Edits to a minibinder against a MarR family transcriptional regulator

The target is a DNA-binding MarR family transcriptional regulator from Micrococcales, or possibly one domain of it: MLPNVDLETPTLKPCSIMDNPFTSDLTWLMHRAVQVLTNDFDAVCAEVGLKDMRDTLVLAVCGDGIDRTQIEIAETLGLDKTTLMSILDRLEKQEFLVRNTDPRNRRVRIPCTTPAGQSVLDEALSRRDERVSNTLSDFNEDEIGALRTQLWRIATAR

The starting binder has 72 residues: DAHEMYRRAMRLLQEQGASFLDVFAVIMGYRAYLRAERAVERGEPGAEENRRKMRAFLAALRELLEYLEENQ

Folding the sequences together gives this model.
């Protein structure tokens, strides 16, 4: 996990930031922006009793209407088996998911998000949306629209 | 139809070793789609706004699928 970068916002008019090649580099700026938004989400997760953003993804994947084995969940989320098992064990102890038996192979478990798991996931996502809106509150609608468009163009280049 | 598109996008992301953030974005978008779909089915206020959200998601998902299929 990257160190927590200073959450204090610089002044909104720092020409000195744009004069420094290090802090005006778009790759660095995008990475820093992701860190800020990701840190907000982890804080939201903690508020609702989840460990971090990965808990929300496991709950979402296990509740999206697609039955997956634990191996398939690990592959879908890019998590190693040990990390996924730790998350599943914690979420099951919290009663946010259960592991059902695959009727085709009784040695295989299908983790499924419970109604309580869906509820805590929805609360986390609602609070996350509010935090993102607050972080971006200095931008108007046109600025947000332009930012989304420019980022989408970059993300779909090549 | 939305569920089938979502399933295909998730499969392609997995096959291509997509990042944690790519998976996050598709999952969150699909959940927002399902929330809008349920609101319309229940007759909740704002049906036109919710149908617009559903159309926007499907369009974005189609564009993502085209991108993923081109990069196989």
């Amino acid at each position: 996990m990257l160190p927590n970068v200073d959450l204090e916002t610089p002044t909104l008019k720092p020409c000195s930031i744009m004069d420094n090649p290090f802090t005006s580099d778009l790759t660095w700026l995008m990475h820093r922006a992701v860190q800020v938004l990701t840190n907000d989400f982890d804080a939201v997760c903690a508020e609702v009793g989840l460990k971090d953003m990965r808990d929300t993804l496991v709950l979402a994947v296990c509740g999206d209407g697609i039955d997956r084995t634990q191996i398939e969940i690990a592959e879908t989320l890019g998590l190693d088996k040990t990390t996924l098992m730790s998350i599943l064990d914690r979420l099951e102890k919290q009663e946010f998911l259960v592991r059902n038996t695959d009727p085709r192979n009784r040695r295989v478990r299908i983790p499924c998000t419970t109604p309580a798991g869906q509820s805590v996931l929805d609360e986390a996502l609602s609070r996350r949306d509010e935090r993102v809106s607050n972080t971006l509150s200095d931008f108007n609608e046109d600025e947000i629209g332009a930012l989304r468009t420019q980022l989408w163009r970059i993300a779909t280049a090549r | 139809d939305a569920h089938e598109m979502y399933r295909r996008a998730m499969r392609l992301l997995q096959e291509q070793g997509a990042s944690f953030l790519d998976v996050f974005a598709v999952i969150m978008g699909y959940r927002a789609y399902l929330r809008a779909e349920r609101a319309v089915e229940r007759g909740e206020p704002g049906a036109e706004e919710n149908r617009r959200k559903m159309r926007a998601f499907l369009a974005a998902l189609r564009e993502l699928l085209e991108y993923l299929e081109e990069n196989q």

The site is largely helical, with a hydrophobic surface that includes target Phe41, Met53, Leu57, Val61 and Leu125. The binder's second helix covers it with Phe20, Phe24, Ile27 and Met28. The first helix lies along the target loop containing Asp64, Gly65 and Ile66, and the third reaches target Thr156.

All structures and outcomes here are computed predictions, judged at the interface, rather than measurements. Each design edits the binder and is compared with the baseline, the best design up to that point.

1. Should glutamine 14 be changed to phenylalanine and tyrosine 30 to leucine, recognition of the target is predicted to deteriorate sharply. Binder Gln14 hydrogen-bonds to target Glu75, which a phenylalanine side chain cannot do, and binder Tyr30 grazes target Asp64. The variant cannot be placed reliably on the target, so its contacts offer no explanation.

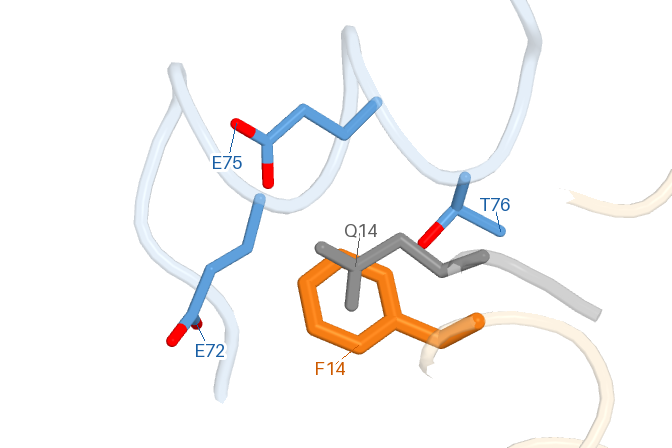
Glutamine 14 to phenylalanine, with the old side chain gray, the new one orange, and target Glu72, Glu75 and Thr76 blue. Each close-up shows one of several predicted models, with close polar atoms joined by dashes; the text follows the consensus of the predictions, so the two can differ.

2. Binding-wise, the variant with leucine 21 to arginine and arginine 31 to lysine is predicted to be impaired. Binder Lys31 keeps the salt bridge to target Asp122 but loses the hydrogen bond to Gln118, perhaps because lysine lacks arginine's reach. Binder position 21 also gives up a light contact with target Met53, so either edit could be responsible.

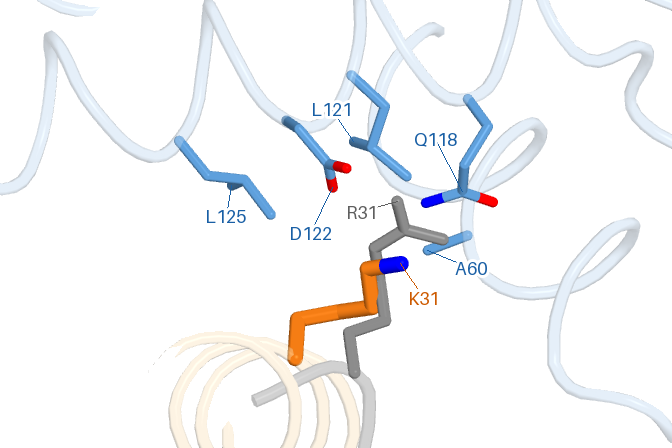
Arginine 31 to lysine, with target Gln118, Leu121, Asp122 and Leu125.

3. With arginine 7 to serine, arginine 31 to valine and glutamate 63 to leucine, engagement of the target is expected to persist about unchanged. Binder Ser7 still meets target Ile66, and position 63 loses only a marginal contact with target Trp152. Binder Val31 trades polar bonds for packing against target Ala60 and Leu125, while binder Arg38 pairs with target Asp122, which may compensate.

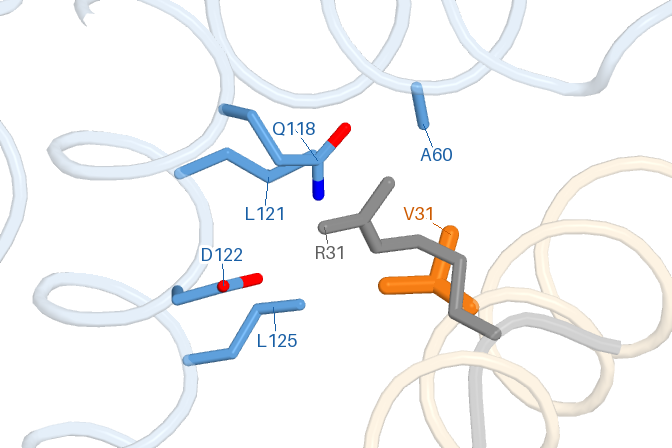
Arginine 31 to valine, with target Ala60, Asp122 and Leu125.

4. Should glutamine 14 be changed to histidine and phenylalanine 20 to glutamate, predicted recognition continues much as before. Binder position 14 moves from target Glu75 and Thr76 to Gly78. Binder Glu20 forfeits the ring's packing against target Met53 and Leu57 but forms a salt bridge with Arg54, plausibly offsetting the loss.

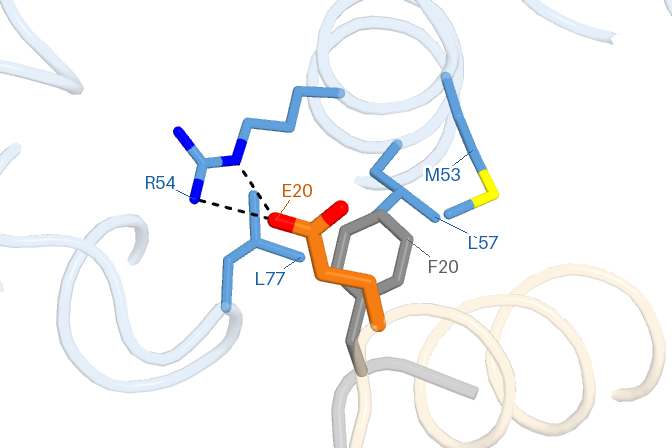
Phenylalanine 20 to glutamate, with target Met53, Arg54 and Leu57.

5. In binding terms, the variant with tyrosine 6 to arginine and tyrosine 30 to phenylalanine is modelled as severely impaired. In the baseline, binder Tyr6 hydrogen-bonds to target Asp64 and rests against Ile66, with binder Tyr30 nearby. Removing both hydroxyls beside this loop may matter, but the model finds no dependable placement to confirm it.

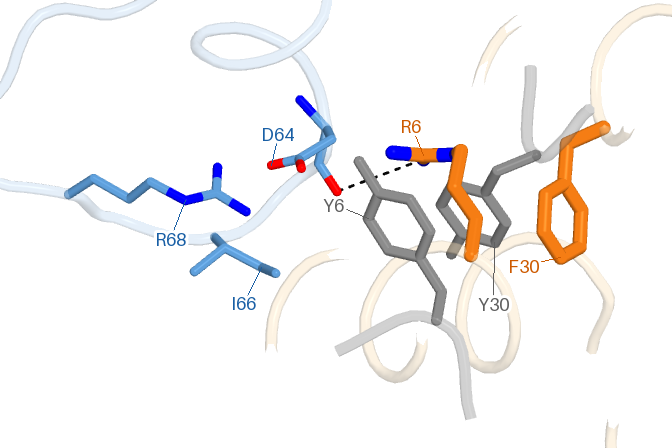
Tyrosine 6 to arginine and tyrosine 30 to phenylalanine, with target Asp64, Ile66 and Arg68.

6. With tyrosine 6 to lysine, methionine 10 to phenylalanine and phenylalanine 24 to methionine, computed engagement wanes. The edits remove the ring beside target Asp64, add bulk near target Thr76, and replace the ring lying against target Phe41, Met53, Leu57 and Arg128. The binder's placement is again uncertain, and no single edit can be blamed.

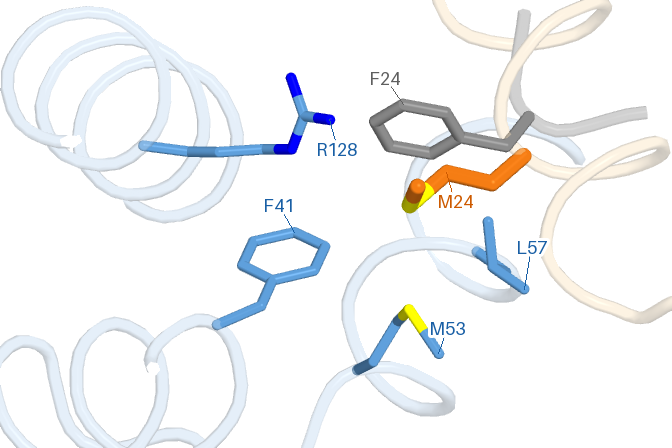
Phenylalanine 24 to methionine, with target Phe41, Met53, Leu57 and Arg128.

7. Should valine 23 be changed to tyrosine, recognition is expected to remain essentially unaltered. The larger side chain on the second helix turns a glancing contact with target Thr76 into steady packing, without evident benefit. The starting binder remains the baseline.

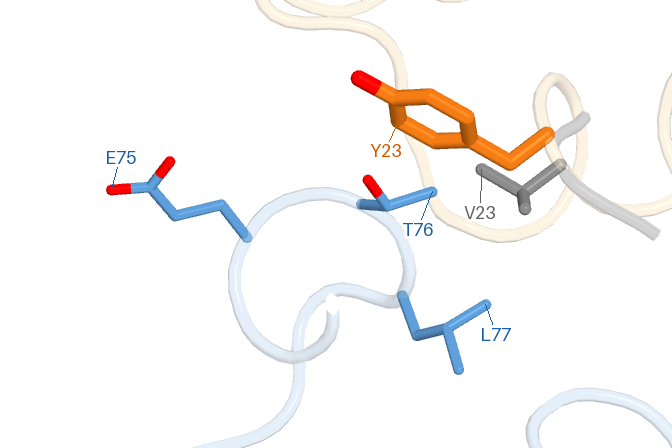
Valine 23 to tyrosine, with target Glu75, Thr76 and Leu77.

8. Binding-wise, the variant with histidine 3 to arginine and leucine 13 to methionine is predicted to be improved. Binder His3 lies against target Gly65 and Ile66, whereas neither new residue holds a steady contact, so the cause is unclear. Elsewhere, binder Arg7 gains packing against target Gly65, and binder Arg38 a salt bridge to target Asp122. Both edits enter the baseline.

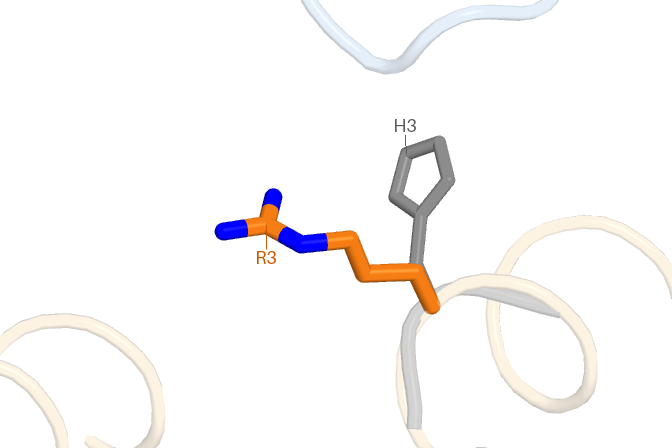
Histidine 3 to arginine, with the old binder overlaid on the new pose and no target residue near enough to draw.

9. With arginine 7 to serine, methionine 28 to serine and arginine 38 to tyrosine, engagement is predicted to weaken. Binder position 7 loses its hydrogen bond to the backbone of target Asp64, and position 38 its salt bridge to target Asp122. Small, polar Ser28 on the binder no longer packs against target Phe41, Leu125 and Arg128. The binder shifts, and any of these losses may contribute.

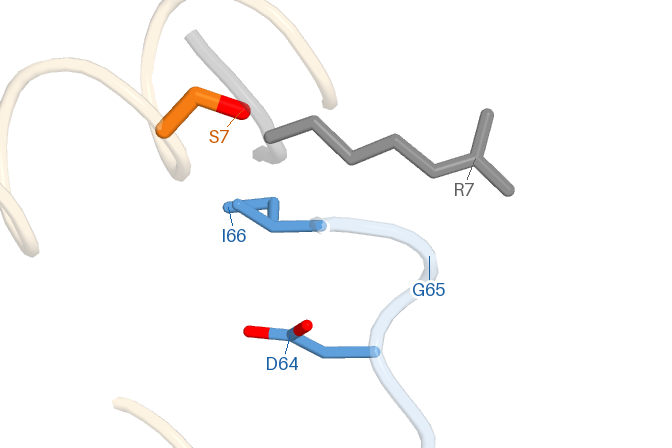
Arginine 7 to serine, with target Asp64, Gly65 and Ile66.

10. Should methionine 10 be changed to leucine, modelled recognition improves. Binder Met10 only brushes target Val61, Ile66, Arg68 and Thr76, whereas Leu10 settles against that threonine. The binder shifts, and its Tyr6, Gln14 and Phe20 gain packing against target Ile66, Glu75 and Arg54, respectively. The branched, less flexible side chain may seat the first helix better, and it joins the baseline.

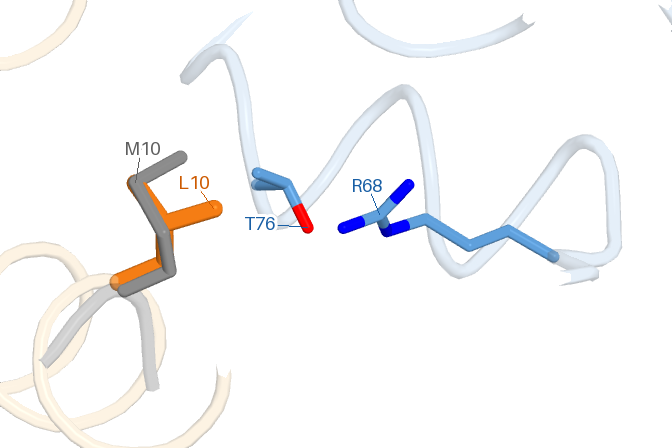
Methionine 10 to leucine, with target Arg68 and Thr76 and the old binder overlaid on the new pose.

11. As for binding, the variant with arginine 3 to phenylalanine, phenylalanine 20 to glutamate and isoleucine 27 to glutamine is predicted to be greatly impaired. Binder Phe3 stays against the target loop, but Gln27 loses isoleucine's packing against target Leu57, Ala60 and Val61. Binder Glu20 hydrogen-bonds to the backbone of target Gly78, without the salt bridge of design 4. Two polar replacements probably leave the hydrophobic surface poorly covered.

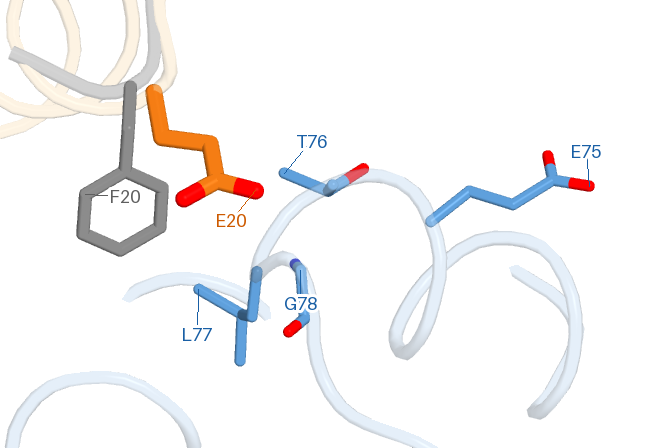
Phenylalanine 20 to glutamate, with target Glu75 through Gly78 and the old binder overlaid on the new pose.

12. With methionine 28 to phenylalanine and glutamate 70 to arginine, engagement is expected to wane. Binder Phe28 keeps methionine's contacts with target Thr56, Leu57, Ala60 and Leu125 and adds Leu121. However, binder Phe20 loses its packing against target Arg54, and binder Arg70 approaches target Arg158, where the like charges may repel.

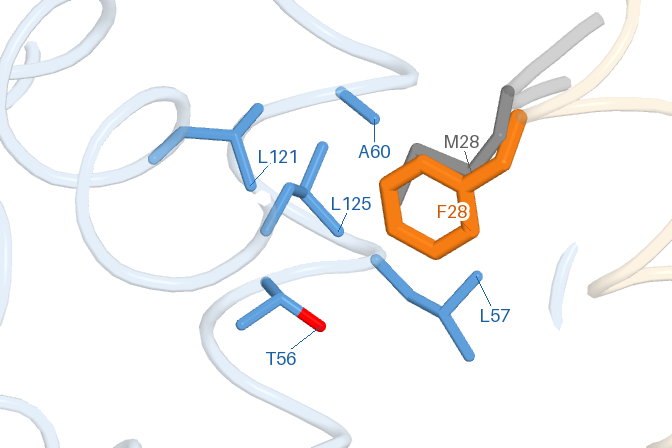
Methionine 28 to phenylalanine, with target Thr56, Leu57, Ala60, Leu121 and Leu125.

13. Should glutamate 70 alone be changed to arginine, predicted recognition continues about unaltered. Neither side chain at this third-helix position makes a lasting target contact. The decline in design 12 therefore seems to require binder Phe28, alone or in combination.

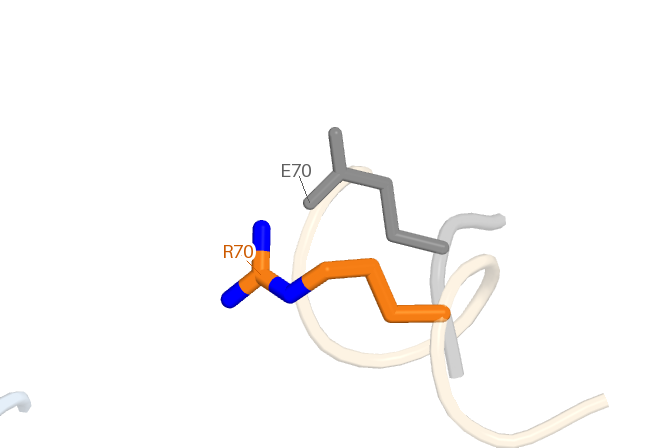
Glutamate 70 to arginine, with no target residue near enough to draw.

14. Binding-wise, the variant with phenylalanine 20 to tyrosine, methionine 28 to phenylalanine and glutamate 70 to arginine is computed to be improved. Binder Tyr20 retains packing against target Met53, Arg54 and Leu57, extends it to Leu77 and Leu79, and forms a backbone-to-backbone hydrogen bond with Leu77. Binder Phe28 now reaches target Phe41. Only the tyrosine distinguishes this design from design 12, so it accounts for the reversal, perhaps by suiting the edge of the hydrophobic surface. All three edits enter the baseline.

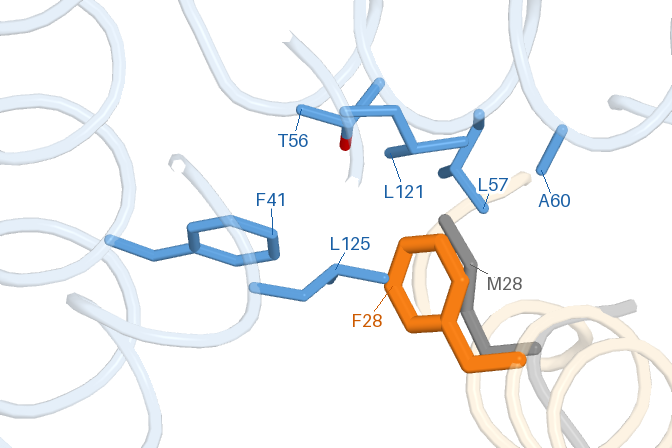
Methionine 28 to phenylalanine, with target Phe41, Thr56, Leu57, Ala60 and Leu125.

15. With arginine 3 to tyrosine, alanine 18 to methionine and arginine 31 to glutamate, predicted engagement falls steeply. Binder Tyr3 adds contact with target Gly65, and binder Met18 finds no steady partner. Binder Glu31 still hydrogen-bonds to target Gln118 but puts a negative charge beside Asp122, so repulsion probably replaces the salt bridge. Binder Tyr20 also loses its backbone bond to target Leu77.

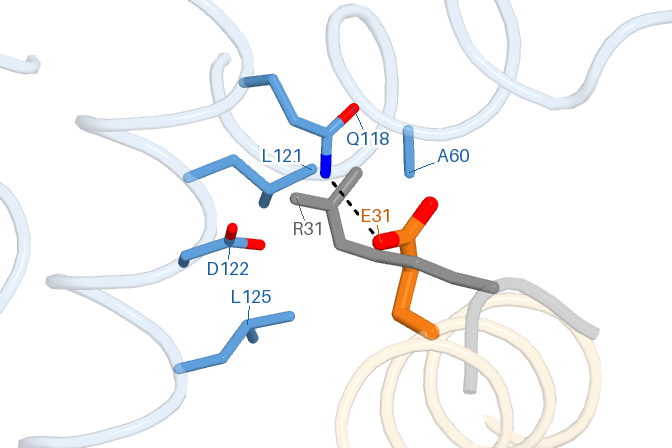
Arginine 31 to glutamate, with target Gln118, Leu121 and Asp122.

16. Should leucine 10 be changed to isoleucine, tyrosine 20 to glutamate and leucine 21 to arginine, recognition is predicted to deteriorate greatly. Binder position 10 only skims target Thr76 either way. Binder Glu20 loses the tyrosine's broad packing and backbone bond, and position 21 loses contact with target Met53. Adjacent charges likely suit this mostly nonpolar patch poorly, and the baseline stands.

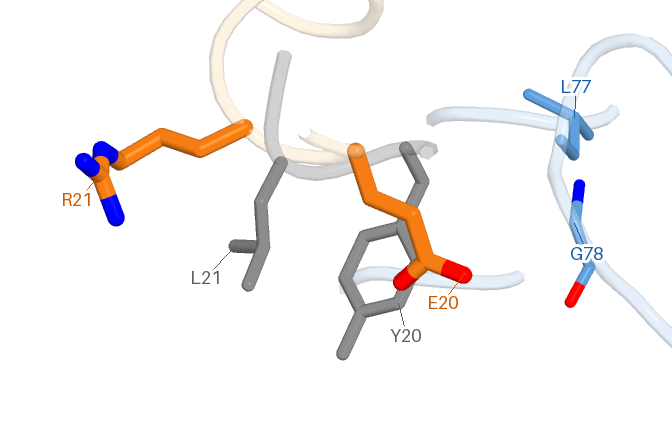
Tyrosine 20 to glutamate and leucine 21 to arginine, with target Leu77 and Gly78 and the old binder overlaid on the new pose.

Design 14 is the best overall and is predicted to bind far better than the starting binder. It carries Arg3, Leu10, Met13, Tyr20, Phe28 and Arg70: DAREMYRRALRLMQEQGASYLDVFAVIFGYRAYLRAERAVERGEPGAEENRRKMRAFLAALRELLEYLERNQ

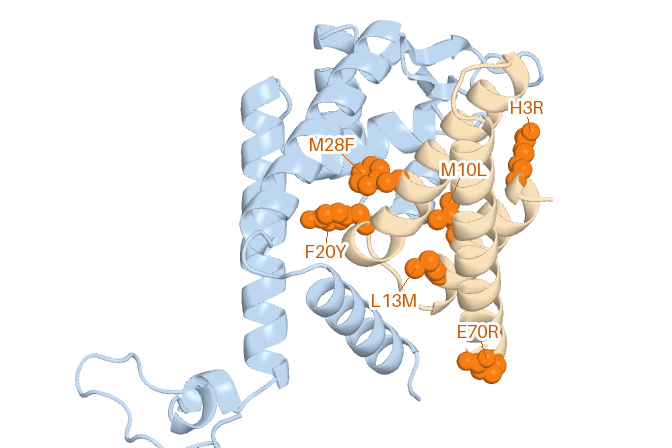
The final complex, with the target pale blue, the binder pale orange and the side chains that differ from the start as orange spheres.

The predictions favor a binder whose second helix covers the target surface around Met53, Leu57, Ala60 and Leu125 with aromatic and aliphatic side chains, here the binder's Tyr20, Leu21, Phe24, Ile27 and Phe28. Tyrosine at position 20 has the clearest support, and phenylalanine at 28 is favored only alongside it. Beside target Asp122, they favor a positive partner such as binder Arg31, although valine there is tolerated in a design where another arginine supplies the salt bridge. On the first helix, they favor leucine at position 10 near target Thr76 and tyrosine at position 6 bonded to target Asp64.

The features to avoid are inferred from combined edits and are less certain. The predictions disfavor designs that replace binder Tyr6 or Tyr30, put an acid beside target Asp122, or place polar or charged side chains at binder positions 21, 27 or 28. Glutamate at binder position 20 is tolerated only in the design where it pairs with target Arg54.